The starting design is a 63-residue minibinder that lays two helices against the chemotaxis protein CheX from Thermodesulfobacteriaceae. All structures and binding effects here are computed, not measured, and may be mistaken.

Target sequence: MANTIAEAIKEAVTEVITTYTGNSPELTATEARKEDFALAEISSIIGLTGEKLQGAFVVSMERELLFQLMQALLGEAPKDLNQEALDMAGELSNMICGGFRRRFEKFGTTLKASVPSMITGKDYKVHSLCKTPRVTFKFKVGDHPLYIEFCLDKIG

Starting design: MTVTVNLDTFLDFQLRFLLYGDDDDEVEVENPDERVRANADTLFDVILDMLEDGDTVTVRELQ

Predicted complex (target, then binder):
């Protein structure tokens, strides 16, 4: 049962990752960051809106983790980062964000989510998510990093 | 009113402030070594900067 926003994020990630891998992810660091550089090769950006709020929920990972998840779920993984892989990353991100949003309702308001925008590359930037700094949750799934970033602003 | 914030509770403080806080108020943010005035536009940056240097900050309404 999540009593804080950080716990809601941790529980949502754990639920999804444990379902697909049978193992719990490890939260290794939590940071505030102002920099716009992407943390990983693949970023899934989900816009959040509430009554007085707007924000973002960003899931980032390297292809190795994504392929591991595809192998576990589908029995095979692609050799390159193709459209099927990006679709899976988006769906995984939707599930994590959905789990977070369900838990978020305990705090007395609701958040609606956009469809994910998928970005891939090296040394790219993700600009203008929020005016406030984002909070970054750094997880490990085995040896593979998984990053969740969250921010909120007031509308108006 | 006085609130103590650490990184683990930052997001909860932020949510409460965004929903119920008064945009016009100034607050004082402090850790053991320094004290800074902040407003709604700068508050979260100041809190996070001070948390980077220490474990907690205290946020207090001025007046």
């Amino acid at each position: 049962m999540a009593n804080t926003i950080a716990e809601a994020i941790k529980e949502a990630v754990t639920e999804v990752i444990t379902t697909y891998t049978g193992n719990s992810p490890e939260l290794t660091a939590t940071e505030a960051r102002k920099e716009d550089f992407a943390l990983a090769e693949i970023s899934s950006i989900i816009g959040l809106t509430g009554e007085k709020l707007q924000g973002a929920f960003v899931v980032s990972m390297e292809r190795e983790l994504l392929f591991q998840l595809m192998q576990a779920l589908l029995g095979e993984a692609p050799k390159d980062l193709n459209q099927e892989a990006l679709d899976m990353a988006g769906e995984l991100s939707n599930m994590i964000c959905g789990g977070f949003r369900r838990r978020f309702e305990k705090f007395g308001t609701t958040l609606k989510a956009s469809v994910p925008s998928m970005i891939t590359g090296k040394d790219y930037k993700v600009h203008s998510l929020c005016k406030t700094p984002r909070v970054t949750f750094k997880f490990k799934v085995g040896d593979h990093p998984l990053y969740i970033e969250f921010c909120l602003d007031k509308i108006g | 009113m006085t609130v103590t914030v650490n990184l683990d509770t930052f997001l909860d403080f932020q949510l409460r402030f965004l929903l119920y806080g008064d945009d016009d108020d100034e607050v004082e943010v402090e850790n053991p070594d320094e004290r800074v005035r902040a407003n709604a536009d700068t508050l979260f940056d100041v809190i996070l900067d001070m948390l980077e240097d220490g474990d907690t900050v205290t946020v207090r309404e001025l007046q």

The binder's first helix sets L11, L15, L18 and L19 against a greasy CheX surface that includes I5, L53, F104, F137 and F150. Its second helix covers the target's T132 and P133 and reaches toward A32 and K34. This is the initial working design.

The first mutant is L7->A, at a loop leucine that rests on the target's T30. The predicted effect is strongly negative. Alanine makes no lasting contact with CheX, probably because its methyl group cannot reach that strand.

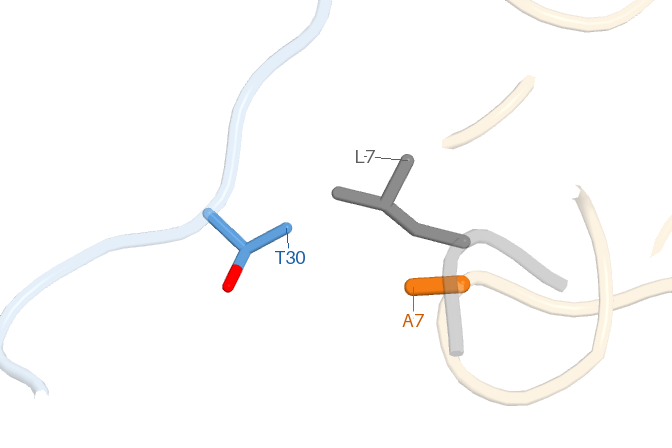
L7->A beside the target's T30, with the old side chain gray, the new one orange and target residues blue. Only one of the repeated predictions is pictured each time, with dashes for its possible hydrogen bonds; a bond that most other predictions lack is treated as absent in the text.

L11->K and L15->F come together. L11 sits among CheX's I5, V135, F137 and F150, while L15 touches its I5 and F104. The result is a large negative predicted effect, with no reliable placement of the binder. Burying a charge among hydrocarbons is a likely cause, though the bulkier phenylalanine could contribute.

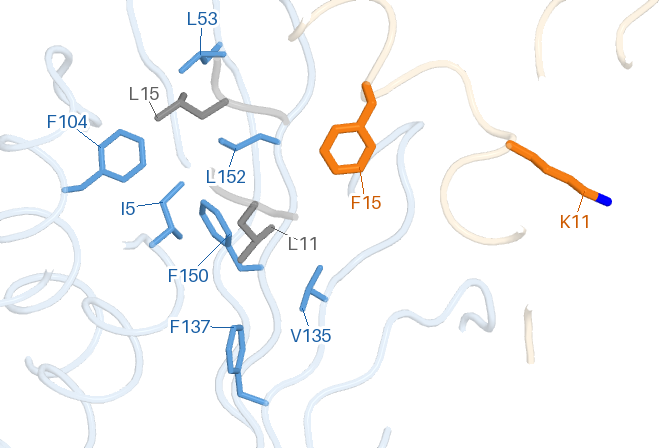
L11->K and L15->F laid onto the earlier pose, near the target's I5, F104, V135, F137 and F150.

L18->P replaces a first-helix leucine that lies against the target's L53, L152, D153 and K154. The prediction is sharply negative, and the bound arrangement becomes uncertain. Proline lacks the backbone NH that a helix uses for hydrogen bonding, so it may distort the helix as well as give up leucine's packing.

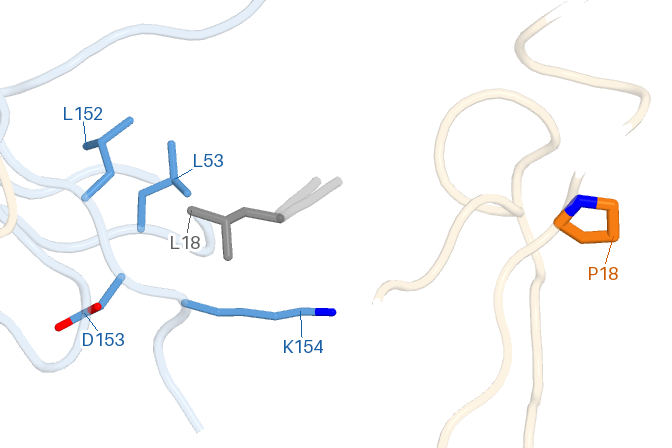
L18->P overlaid on the earlier pose, with the target's L53, L152, D153 and K154.

The next mutant pairs L7->F, over the target's T30, with L15->I, against its I5 and F104. Their predicted effect is strongly negative. Yet F7 extends to CheX's E31 and A32, I15 adds its F107, F150 and L152, and the binder's L18 and Y20 gain hydrogen bonds. These contacts do not explain the loss, and neither swap can be singled out.

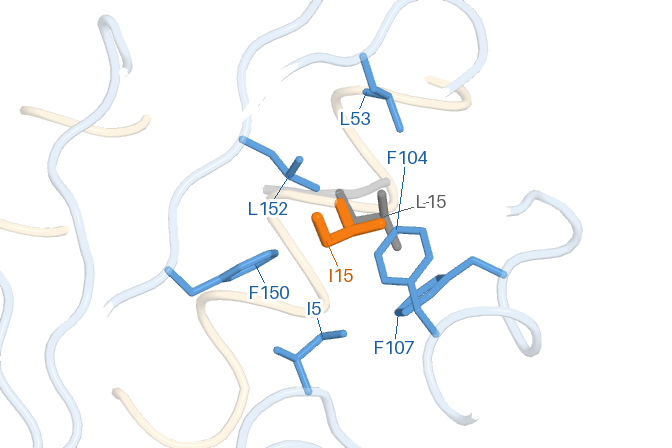
L15->I among the target's I5, F104, F107, F150 and L152.

L19->F enlarges a first-helix residue that touches the target's L53. This has a large negative predicted effect. The ring keeps L53 and reaches CheX's T109, while the binder's D45 leaves the target's P133. Extra bulk might shift how the binder sits, but such modest changes hardly account for the drop.

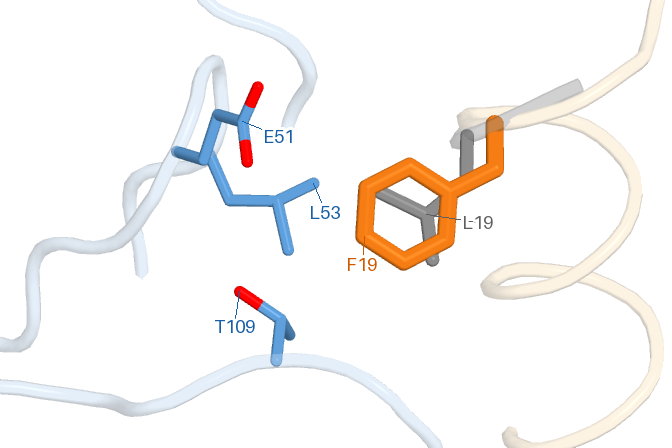
L19->F near the target's E51, L53 and T109.

L7->D with D8->L reverses two loop neighbors: the leucine on CheX's T30 and an aspartate that only grazes its A6. The predicted effect is negative. Both new residues touch T30, and D7 hydrogen-bonds to the target's A32 backbone. Elsewhere, the binder's F10 and L48 gain contacts while D45 loses its packing. The new polar bond may not repay the cost of stripping water from a carboxylate.

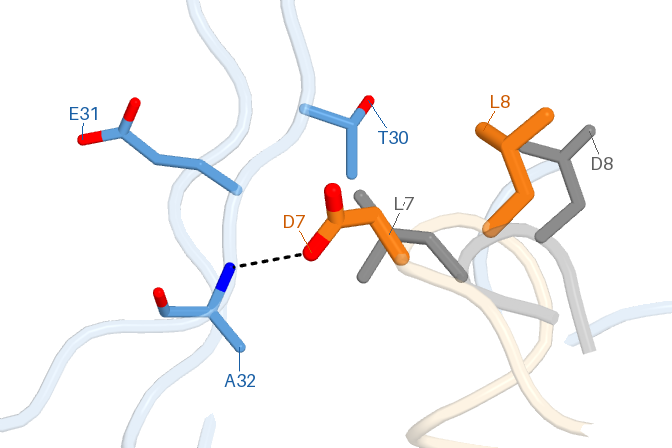
L7->D and D8->L along the target's T30, E31 and A32.

L15->K changes only the leucine facing the target's I5 and F104. It comes out negative in the prediction. Lysine retains both neighbors and adds CheX's L152. Its long stem can pack much as leucine does, but its charged tip presumably suits this oily patch poorly.

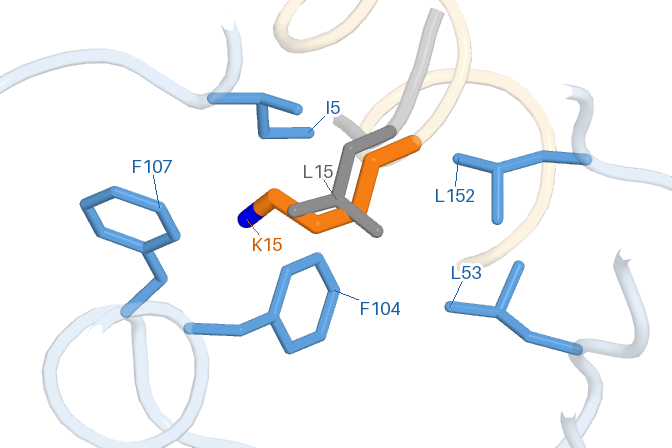
L15->K with the target's I5, F104 and L152.

Q14->V and D23->W alter two polar residues. On the first helix, Q14 hydrogen-bonds to CheX's T132 and L152 backbone, while D23, in a loop, forms a salt bridge with its K154. The predicted effect is heavily negative. V14 merely brushes L152 and W23 finds no stable partner, although the binder's L15 picks up L152. Losing either the hydrogen bonds or the charge pair could be responsible.

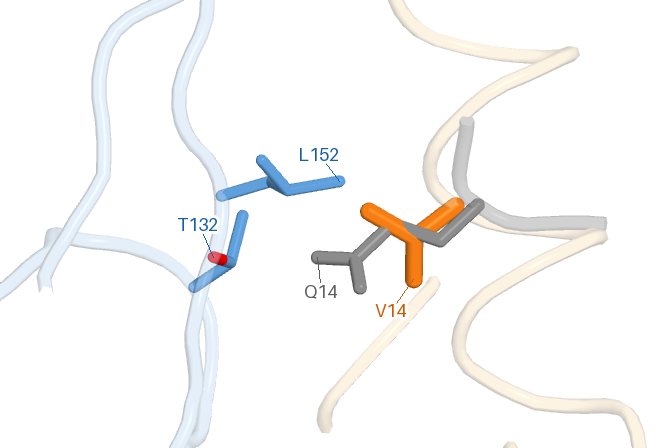
Q14->V beside the target's T132 and L152.

L48->A trims a second-helix leucine that rests on the target's A32 and P133. The predicted effect is positive, and A48 enters the working design. Alanine still touches P133, while the binder's L7 gains A32 and its F44 gains P133. Its L18 and D45 let go of the target's K154 and P133, respectively. A smaller residue plausibly lets its neighbors settle onto this part of CheX.

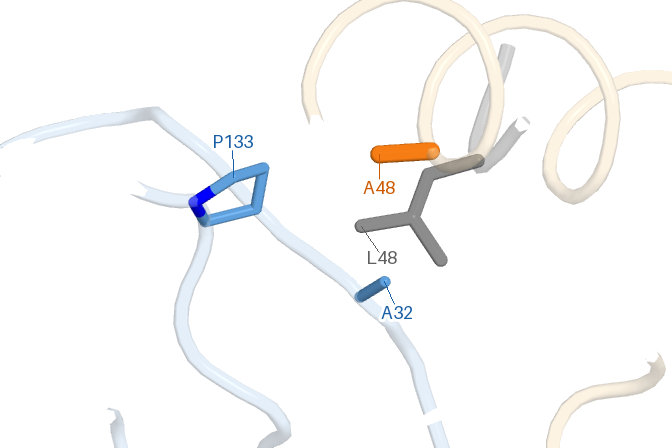
L48->A facing the target's A32 and P133.

On that background, D23->E lengthens the acid paired with the target's K154. The predicted effect is about neutral, so D23 stays. Glutamate forms the same salt bridge, suggesting that the loop accommodates either length.

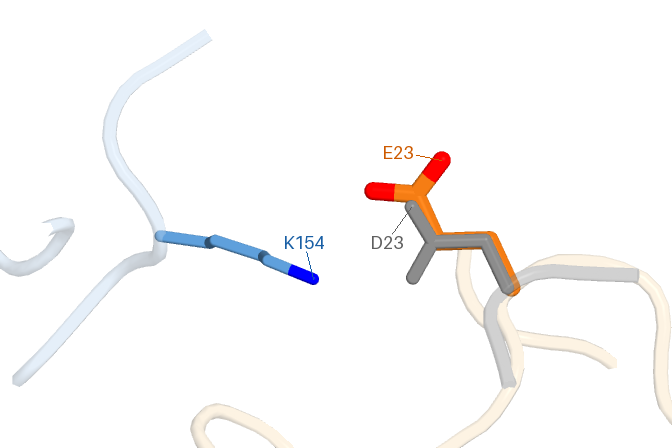
D23->E next to the target's K154.

L18->Y is combined with F44->Q. L18 now touches CheX's L53, L152 and D153, and F44, on the second helix, covers its T132 and P133. Together they are predicted to be strongly negative. Y18 trades the target's L152 for K154, while Q44 keeps its neighbors and hydrogen-bonds to T132. The binder's L15 and L19 gain contacts, but F10 and D45 lose theirs to the target's V135 and K34. The helices may be seated less well, through either swap.

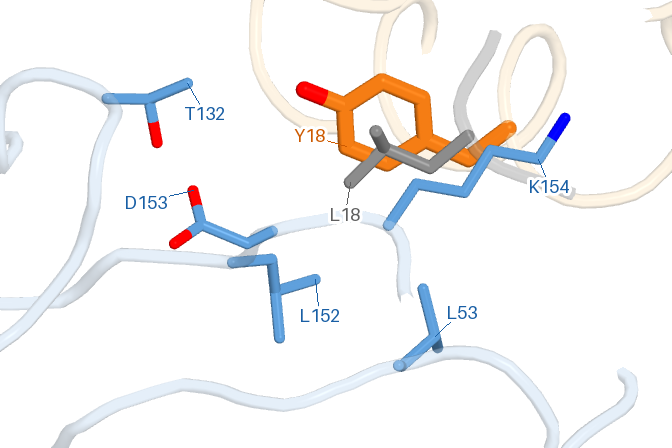
L18->Y with the target's L53, L152, D153 and K154.

D12->S shortens a first-helix residue that lies against the target's T4 and I5 and hydrogen-bonds to the I5 backbone. Here the predicted effect is negative. Serine preserves the bond but loses the packing, which suggests that aspartate's size, and perhaps its charge, also matter.

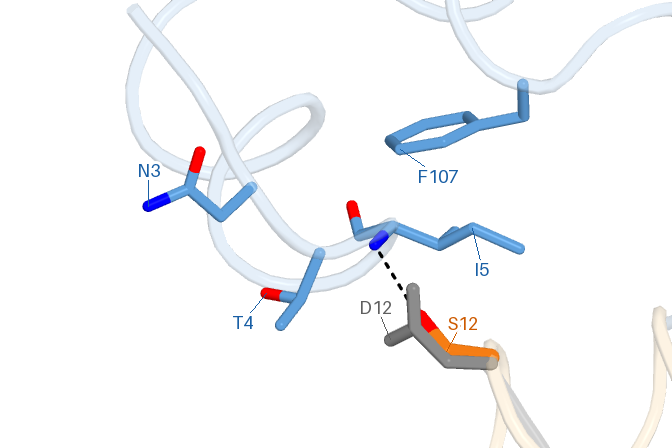
D12->S near the target's N3, T4 and I5.

Q14->H and L15->N replace the glutamine bonded to CheX's T132 and L152 and the leucine on its I5 and F104. The predicted effect is large and negative, and no dependable binding position emerges. Histidine may miss glutamine's bonding geometry, and asparagine brings a polar amide to a nonpolar patch, but their shares cannot be separated.

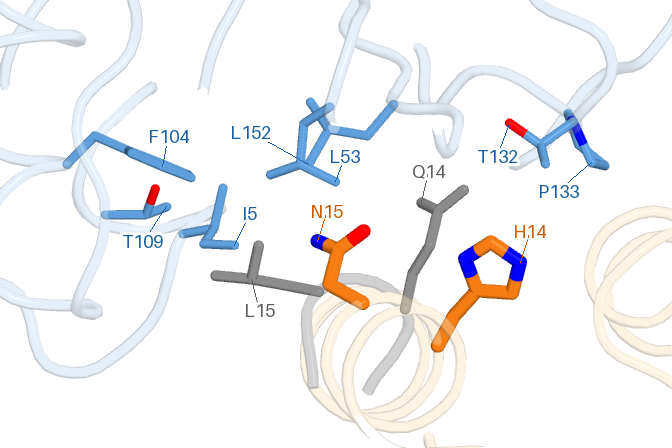
Q14->H and L15->N laid onto the earlier pose, with the target's I5, F104, T132 and L152.

Next come L7->R, at the leucine now spanning the target's T30 to A32, and L11->V, in the pocket formed by its I5, V135, F137 and F150. The prediction is strongly negative. R7 holds only T30, and V11 keeps the same neighbors. The binder's F10, L15 and L18 gain contacts, but Q14 loses its hydrogen bonds. One or both swaps may nudge the helix out of bonding alignment.

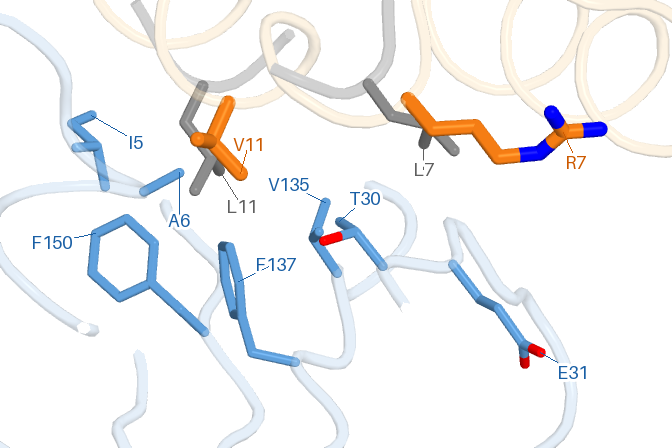
L7->R and L11->V with the target's I5, T30, V135, F137 and F150.

L7->M changes that same leucine on CheX's T30 to A32, alongside F10->Y at a first-helix ring touching its V135. The predicted effect is positive, and both swaps join the working design. M7 keeps the strand contacts, and Y10 reaches the target's A32 as well as V135. Methionine's flexibility or tyrosine's added reach could be helping, since neither is tested alone.

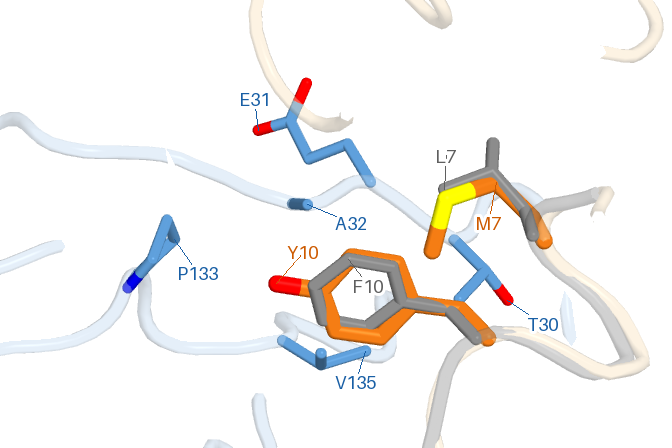
L7->M and F10->Y by the target's T30, E31, A32 and V135.

Y10->Q with L18->K replaces the ring on the target's A32 and V135 and the leucine on its L53, L152 and D153. A large negative predicted effect follows, and the binder cannot be placed with confidence. The likely trouble is polar groups facing largely hydrophobic surface at two points along the helix.

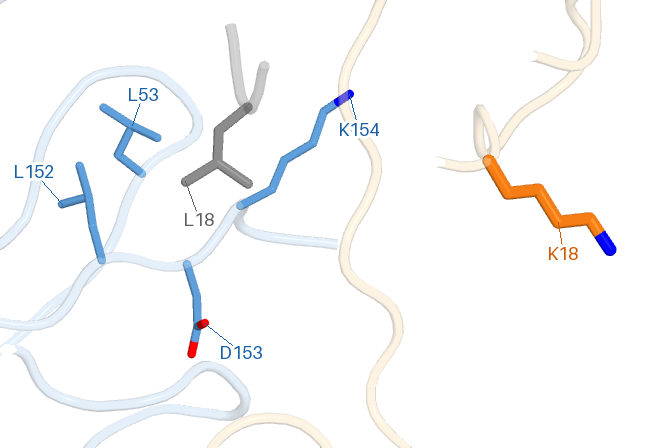
L18->K overlaid on the earlier pose, near the target's L53, L152, D153 and K154.

D55->E lengthens a binder loop residue with no persistent contact to CheX. Its predicted effect is negative. E55 also stays clear of the target, yet the binder's Y10 and A48, which both touch the target's A32 in the working design, lose that contact. The effect seems indirect, and its route is unclear.

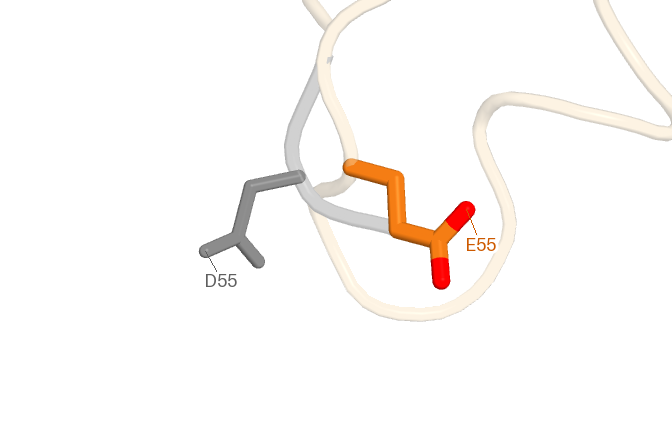
D55->E, with no target residue close enough to draw.

Y10->F removes the hydroxyl from the ring on CheX's A32 and V135, while A48->I enlarges the residue on its A32 and P133. The pair is strongly negative in the prediction. F10 loses A32, I48 adds the target's K34, and the binder's Q14 loses its bond to the target's L152 backbone. Crowding at position 48 would fit the earlier gain from alanine, though the missing hydroxyl may also count.

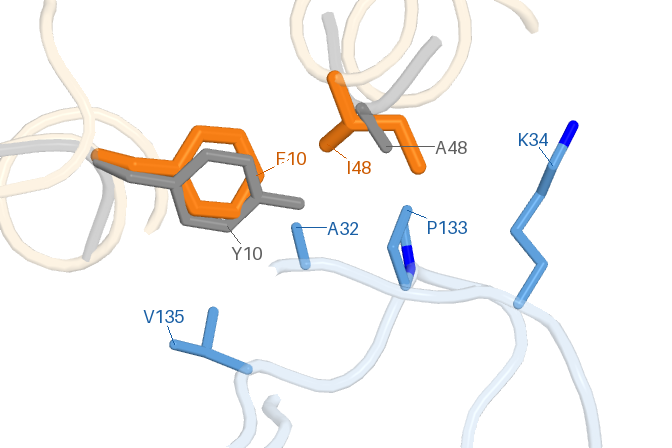
Y10->F and A48->I with the target's A32, K34, P133 and V135.

M7->H and D45->Q change the methionine along the target's T30 to A32 and a second-helix aspartate against its K34. The predicted effect is strongly negative. H7 exchanges its packing for a hydrogen bond to the T30 backbone, Q45 still touches K34, and the binder's A48 comes off the target's A32. Poorer coverage of the strand and the loss of an acid near lysine are both plausible causes.

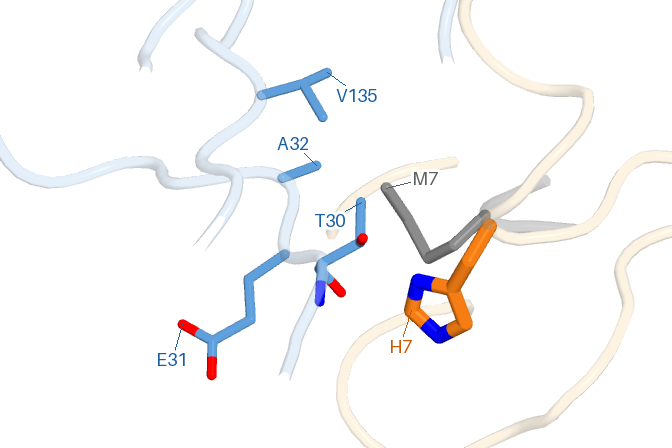
M7->H beside the target's T30, E31, A32 and V135.

The best design overall carries L7->M, F10->Y and L48->A, whose combined predicted effect relative to the start is strongly positive. Its interface is modelled with confidence.

Final design: MTVTVNMDTYLDFQLRFLLYGDDDDEVEVENPDERVRANADTLFDVIADMLEDGDTVTVRELQ

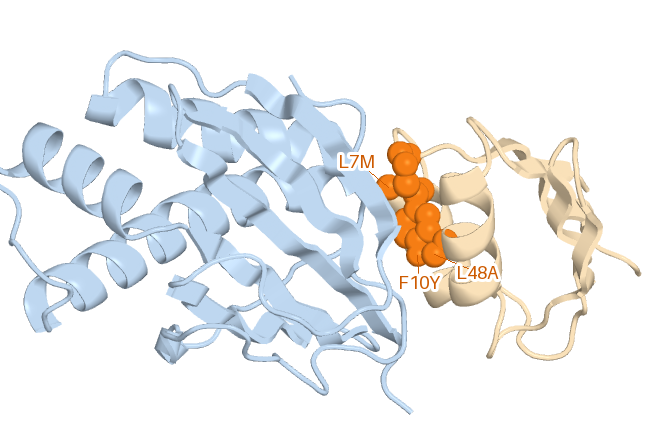
The final complex, with CheX pale blue, the binder pale orange and the side chains changed by L7->M, F10->Y and L48->A as orange spheres.

For this target, the predictions favor a first helix with leucines at 11, 15, 18 and 19, covering CheX's hydrophobic surface around I5, L53, F104, F137 and L152. Beside them, they favor the binder's D12 for packing and bonding at the target's I5, and Q14 for hydrogen bonds to its T132 and L152. Either acid serves at binder position 23, opposite the target's K154. Along CheX's T30 to A32 strand, the preferred combination is a flexible, nonpolar methionine at 7, tyrosine at 10 and a small alanine at 48. The binder also retains F44 over the target's T132 and P133, and D45 and D49 near its K34, though none is tested alone.

The predictions argue against charge or proline on the leucine face, phenylalanine at 19, and trimming 7 to alanine or 12 to serine. Paired swaps also cast doubt on polar residues at 7 and on replacing Q14, and bulk at 48 looks unhelpful. Extra contacts alone are a poor guide, since several mutants gain them and are still predicted to bind worse.